# A nanobody against a response regulator receiver protein

A tryptophan on a helix offered the broadest side chain at this site on a response regulator receiver protein from Verrucomicrobiota. Around it lay arginines, several alanines, a short glycine-containing loop and the edge of a strand. A script edited a nanobody against this surface, always working from the best design so far. All structures and outcomes here came from a model and remain plausible but unverified predictions.

Target sequence, possibly one domain of the protein: MSAVLAQIYIIDDEASVCTAYARLIRSAKMHPQMFASVEDFLRSEFTDENACVISDIQMPGISGIELPALLLKAGHKLPVIFVTAHDTPEARELAQTAGGAAYFRKPVDSQALLDAIEWSLRGQRHS

Starting nanobody: QVQLQESGGGLVQAGGSLRLSCAASGNIPILFLMGWYRQAPGKEREFVAAINVNLPPGYADSVKGRFTISRDNAKNTVYLQMNSLKPEDTAVYYCASIEDGYWGQGTQVTVSS

Predicted complex (target, then binder):
Amino acid sequence: MSAVLAQIYIIDDEASVCTAYARLIRSAKMHPQMFASVEDFLRSEFTDENACVISDIQMPGISGIELPALLLKAGHKLPVIFVTAHDTPEARELAQTAGGAAYFRKPVDSQALLDAIEWSLRGQRHS
Amino acid sequence: QVQLQESGGGLVQAGGSLRLSCAASGNIPILFLMGWYRQAPGKEREFVAAINVNLPPGYADSVKGRFTISRDNAKNTVYLQMNSLKPEDTAVYYCASIEDGYWGQGTQVTVSS
């Protein structure tokens, strides 16, 4: 087992949502960090190693859907799990094209989210 | 609604191989994460393998190098090729759409020594 906890970055402009996800992530022995916007996350110091992002799609400013492209342009290989209150076939296509690692409709099942996180981390470590 | 149906389970001797299939049907949305889980009697369900639409597939440490997951999008089917089977691989194997919460009914795999 790695001595370094997995780093899970949570981006949602609703503080209560961030807190709920952070509590879940801590219960699974991972380290959450919370951000109110994509912009705030991108200005922070984050790692590509043993890490993934959970991002709401619809937020003021930069949409979460843009995040995978912005990360790639900056040379980062972070998996992005999308979460949305507005699930449509068009939103799913957009998330797939953007390179999302997973796509959840709110409200999100806790175990399903943890599985998707673990899965995204394993895909990152598979080399 | 999506229906998942597993097939390909059975009885096999240790060292043998099986190929499981999971066919999706119904009004199928884009399925980002499809996976295989297994549950042995008296144990909790455990993750085996998953395949992602955008990321490489991944495996539980216990099956890495022996099992291979793949998908055929034209057939809406996910496969699990299981090689070098061991008695401890004996379980009911379930296919799931991880983020959407759809589960198959399971297929029994029994590995005899």

Residues are numbered sequentially along each chain, not by an antibody scheme. In the starting model, the binder's CDR1 loop reached from the target's R92 to its W119. CDR2 met W119 and the short loop, while CDR3 met the strand and R92.

## G58→A

The edit G58→A, in CDR2, ranked higher than the starting design. Glycine had only grazed the target's W119, whereas alanine rested against the target's R122. New contacts also formed between binder L55 and target S120, and between binder I98 and target A112. The added methyl group probably filled a small gap, and this became the best design so far.

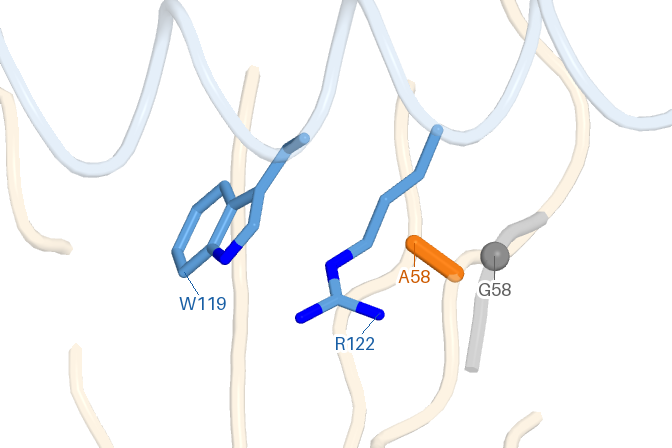
The edit G58→A beside target W119 and R122, with the old side chain gray, the new one orange and target residues blue. The close-ups each come from a single predicted structure, whose polar contacts are dashed; only those that persist from model to model count as bonds in the text.

## F32→H

With F32→H in CDR1, the modelled interface deteriorated sharply. Phenylalanine had lain against the target's A95, Q96, G100, A102 and Y103. Histidine hydrogen-bonded to the backbone of R92 and Q96 and still touched Y103, but lost the alanines and the glycine. The new bonds apparently could not make up for the loss of a larger, nonpolar ring over this patch.

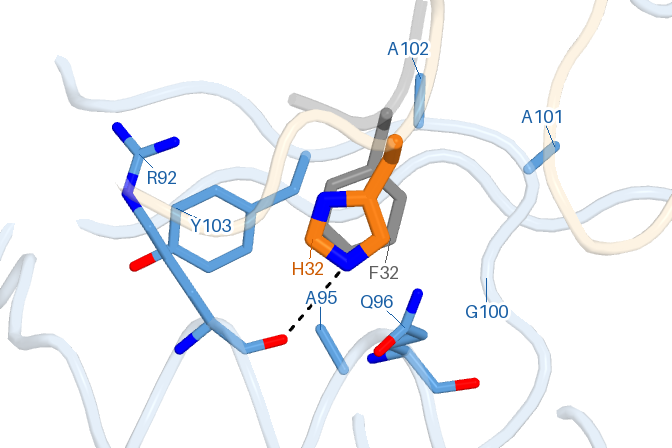
The edit F32→H among target R92, A95, Q96, G100, A101, A102 and Y103.

## I98→G

I98→G, in CDR3, underperformed in silico. Isoleucine had leaned on the target's A112 and W119, while glycine only brushed these residues and F104. Removing the side chain probably left a hydrophobic surface uncovered and may also have loosened the loop.

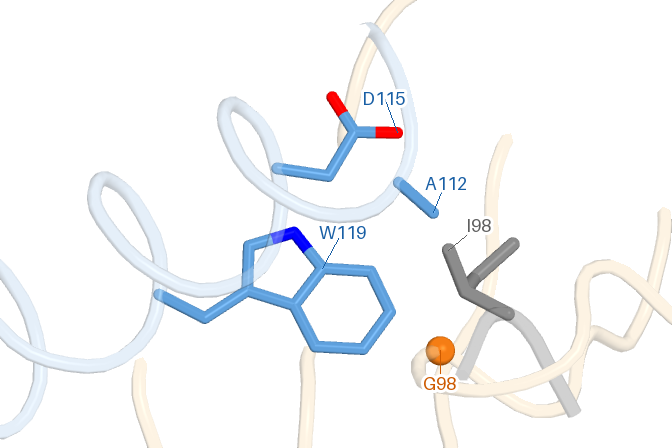
The edit I98→G near target A112, D115 and W119.

## I30→P

The design with I30→P ranked lower. This CDR1 isoleucine had touched the target's R92, E93 and Q96, and its backbone had hydrogen-bonded to R92. Proline kept contact with R92 alone and lost the bond. Its ring has less reach and restricts the backbone, which may explain both losses.

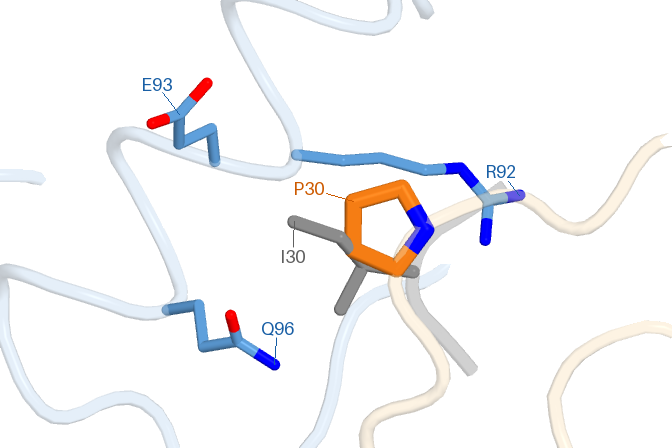
The edit I30→P against target R92, E93 and Q96.

## E99→D

Shortening an acidic CDR3 side chain through E99→D was expected to enhance affinity greatly. Both residues touched the target's A102, Y103 and F104 and hydrogen-bonded to the backbone of Y103, so their own contacts did not explain the gain.

Elsewhere, binder F32 reached target R92, the backbone of binder A50 bonded to target W119, and binder N52 bonded to the backbone of target G100. Contacts from binder F32, F47 and N54 to target G100, W119 and G99, respectively, were lost. The shorter acid may have let the whole nanobody settle more favorably. The edit was carried forward with A58.

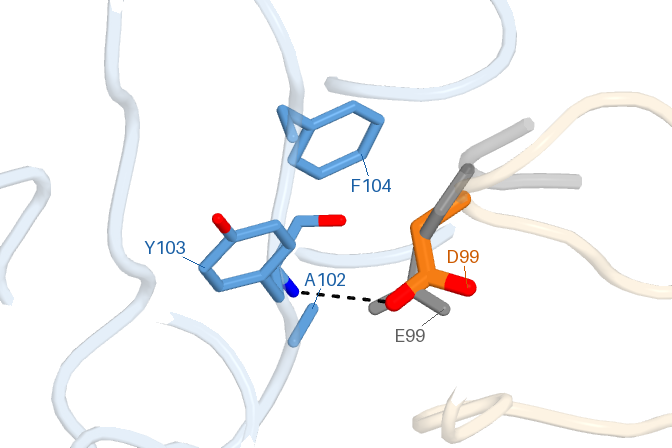
The edit E99→D beside target A102, Y103 and F104.

## P57→S

P57→S, in CDR2, ranked below the best design so far. Neither residue made more than glancing contact with the target's W119, and binder N54 regained its contact with target G99. The contacts left the decline unexplained, although proline's rigidity may have helped to shape the loop.

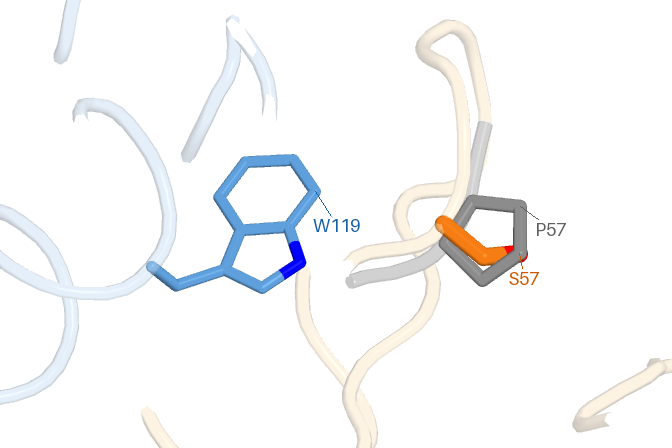
The edit P57→S near target W119.

## D100→E

The CDR3 edit D100→E underperformed by a wide margin in silico. Aspartate had formed a salt bridge with the target's R92, and glutamate bridged to both R92 and R105. However, the neighboring binder D99 lost its contact with target A102 and its bond to the Y103 backbone, and binder N52 lost its bond to target G100. The longer acid seemed to gain its new partner by disturbing the fit along the strand.

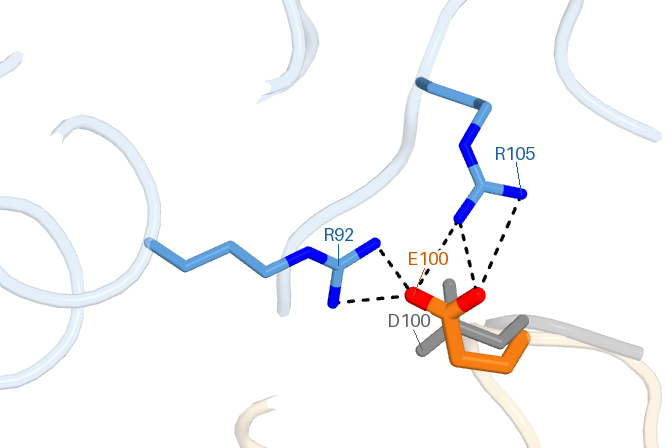
The edit D100→E with target R92 and R105.

## V53→N

After V53→N in CDR2, the ranking was essentially unchanged. Valine had rested against the target's Q96, which asparagine scarcely reached. Binder N52 and N54 lost bonds to the backbone of target G100 and Q96, while the gains included a salt bridge from binder D61 to target R122. These changes may have offset one another, and valine was retained.

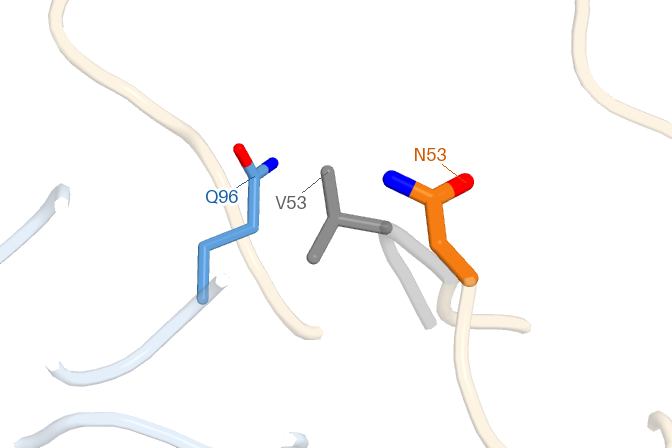
The edit V53→N beside target Q96.

## A58→V

A58→V was expected to reduce affinity severely. Valine touched the target's W119 and R122, as alanine did in the best design so far. Yet the bonds from binder A50 to target W119 and from binder N52 to target G100 disappeared, along with binder F32's contact with target R92. Since alanine had also outranked glycine, the space probably suited a methyl group, with a branched side chain forcing the surfaces out of position.

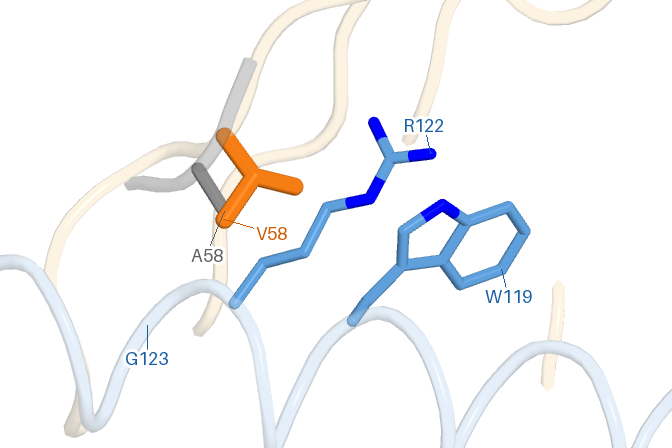
The edit A58→V beside target W119, R122 and G123.

## V53→R

The modelled interface deteriorated with V53→R. Arginine kept valine's contact with the target's Q96. The same backbone bonds were lost as with asparagine, and the same salt bridge from binder D61 appeared, so these shifts did not explain the poorer result. Arginine's bulk or positive charge may have been the added burden.

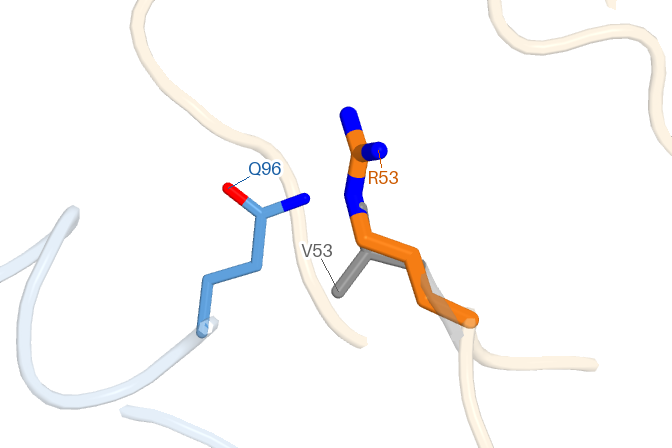
The edit V53→R beside target Q96.

## I30→E

I30→E ranked far lower. The model could no longer place the nanobody reliably, so no new contacts could be read. Isoleucine had lain against the target's R92, E93 and Q96, and an acid here may have been repelled by E93. Taken with the proline result, this suggested a need for an uncharged side chain with enough reach along the helix.

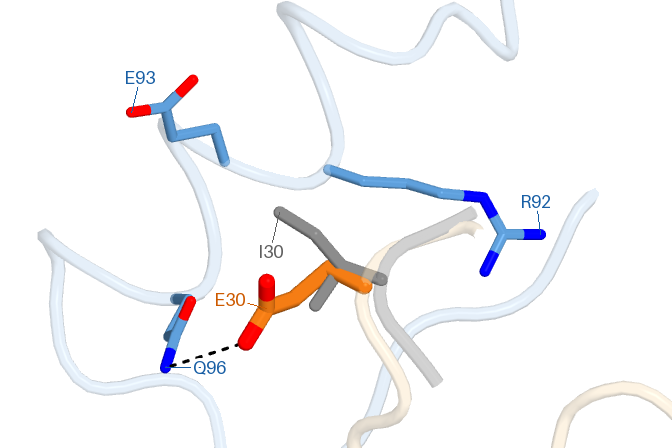
The edit I30→E with target R92, E93 and Q96.

## D100→G

Removing a CDR3 side chain through D100→G caused a steep drop in rank. The salt bridge to the target's R92 vanished, and glycine found no lasting partner. Binder F32 also lost R92, and binder V53 lost target Q96. Because glutamate had fared badly too, both the charge and the short reach of aspartate appeared to matter.

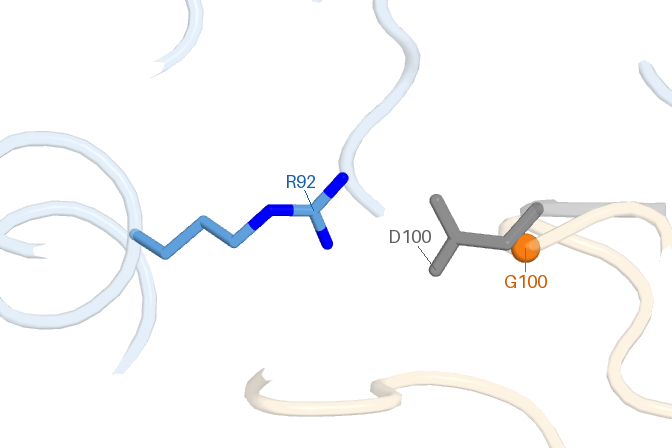
The edit D100→G near target R92.

## L33→A

With L33→A in CDR1, the design strongly underperformed in silico. Leucine had spanned the target's A116 and W119, but alanine reached only W119. Binder F47 lost target R122, and the backbone bond from binder A50 to W119 broke. Leucine probably filled a hydrophobic space that steadied the contacts around the tryptophan.

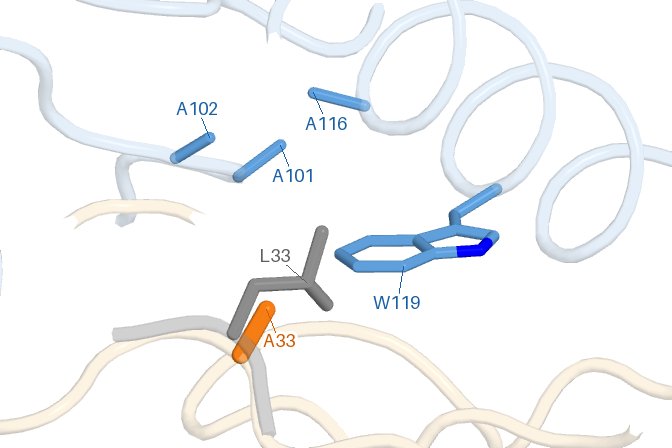
The edit L33→A among target A101, A102, A116 and W119.

## P29→S

The edit P29→S was expected to reduce affinity substantially. This CDR1 proline had sat against the target's R92, and with serine the model gave no dependable arrangement of the complex. The cause was therefore uncertain, but proline may have supplied both a nonpolar surface for the arginine and a rigid shape for the loop.

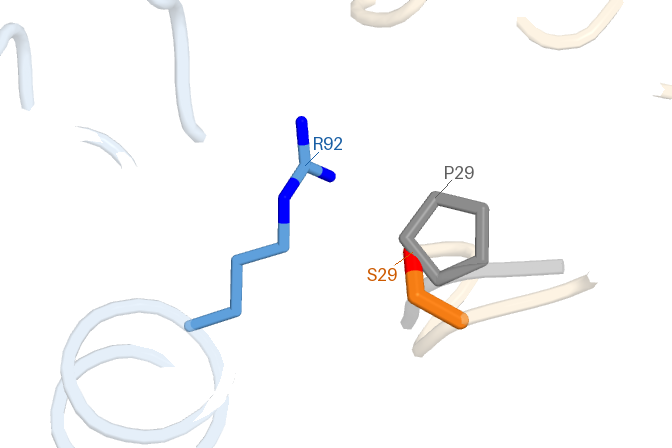
The edit P29→S with target R92.

## P56→L

P56→L, in CDR2, outperformed the best design so far in silico. Proline had hardly met the target's W119, whereas leucine settled against it, and binder L33 gained contact with target A102. Binder I30 lost target Q96, binder L55 lost target A101, and binder N52 lost its bond to target G100. Better nonpolar coverage of the tryptophan apparently outweighed these losses. The edit was kept alongside A58 and D99.

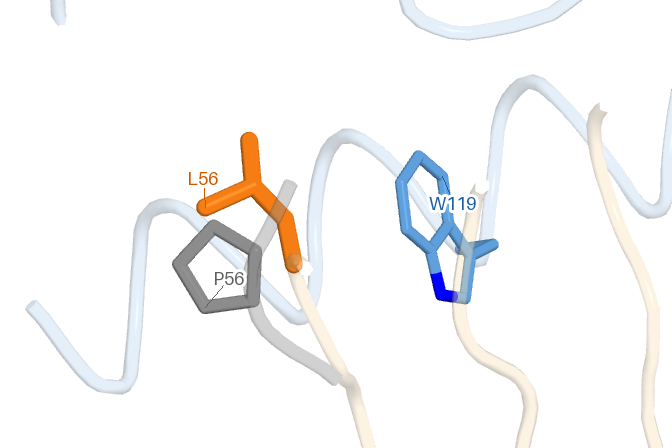
The edit P56→L beside target W119.

## L33→Q

The modelled interface deteriorated markedly after L33→Q. Glutamine kept leucine's contacts with the target's A102 and W119 but lost A116. As with alanine, binder F47 lost target R122 and binder A50 lost its bond to W119; binder N52 also parted from W119. Length alone was apparently insufficient, and a polar amide probably suited this hydrophobic space poorly.

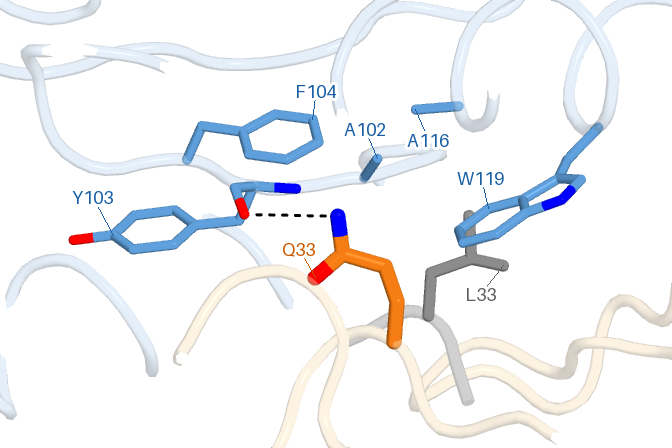
The edit L33→Q among target A102, Y103, F104, A116 and W119.

## L56→V

L56→V ranked about level with the best design so far. Valine lay against the target's W119 as leucine had, with no changes elsewhere. Either aliphatic side chain seemed able to make the contact that proline had largely missed. Leucine stayed in place.

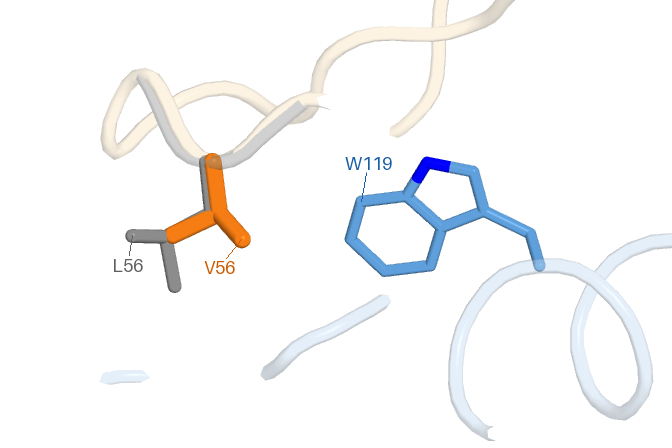
The edit L56→V beside target W119.

## The final design and what the target wants

The best design overall carried G58→A/E99→D/P56→L. It ranked far higher than the start, and its interface was predicted with confidence.

Final nanobody: QVQLQESGGGLVQAGGSLRLSCAASGNIPILFLMGWYRQAPGKEREFVAAINVNLLPAYADSVKGRFTISRDNAKNTVYLQMNSLKPEDTAVYYCASIDDGYWGQGTQVTVSS

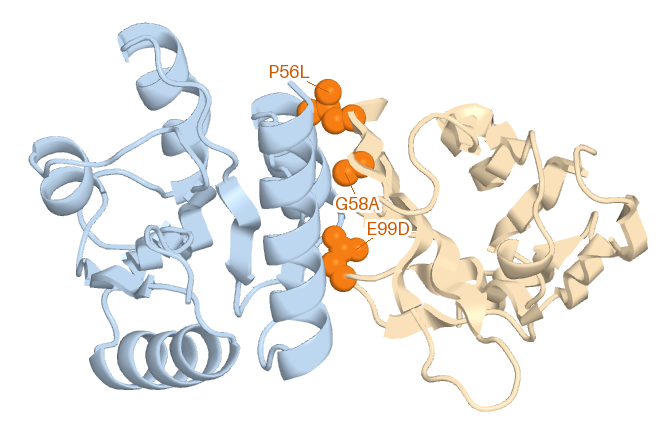
The whole final complex, with the target pale blue, the binder pale orange and side chains that differ from the start as orange spheres.

Around the target's W119, the predictions favored closely fitted nonpolar side chains on the binder: leucine at 33, leucine or valine at 56, and alanine at 58. Isoleucine at 98 was preferred to glycine, although it was not among the final model's contacts. At the target's R92, they favored binder P29, I30 and the short acid D100. Binder F32 covered the adjoining patch of target A95, Q96, A102 and Y103, and aspartate was preferred to glutamate at binder position 99, along the strand.

Other final contacts were never tested by editing. These included hydrogen bonds from binder Y37 and K64 to target D115 and H126, and from binder N52 and N54 to the target backbone.

The predictions argued against polar replacements at binder positions 29, 30, 32 and 33, proline at 30, serine at 57, arginine at 53, and trimming 33, 98 or 100. They also disfavored extra bulk at 58 and longer acids at 99 and 100. Throughout, they favored side chains that matched the size and polarity of their surroundings, even over ones that offered an extra hydrogen bond or salt bridge.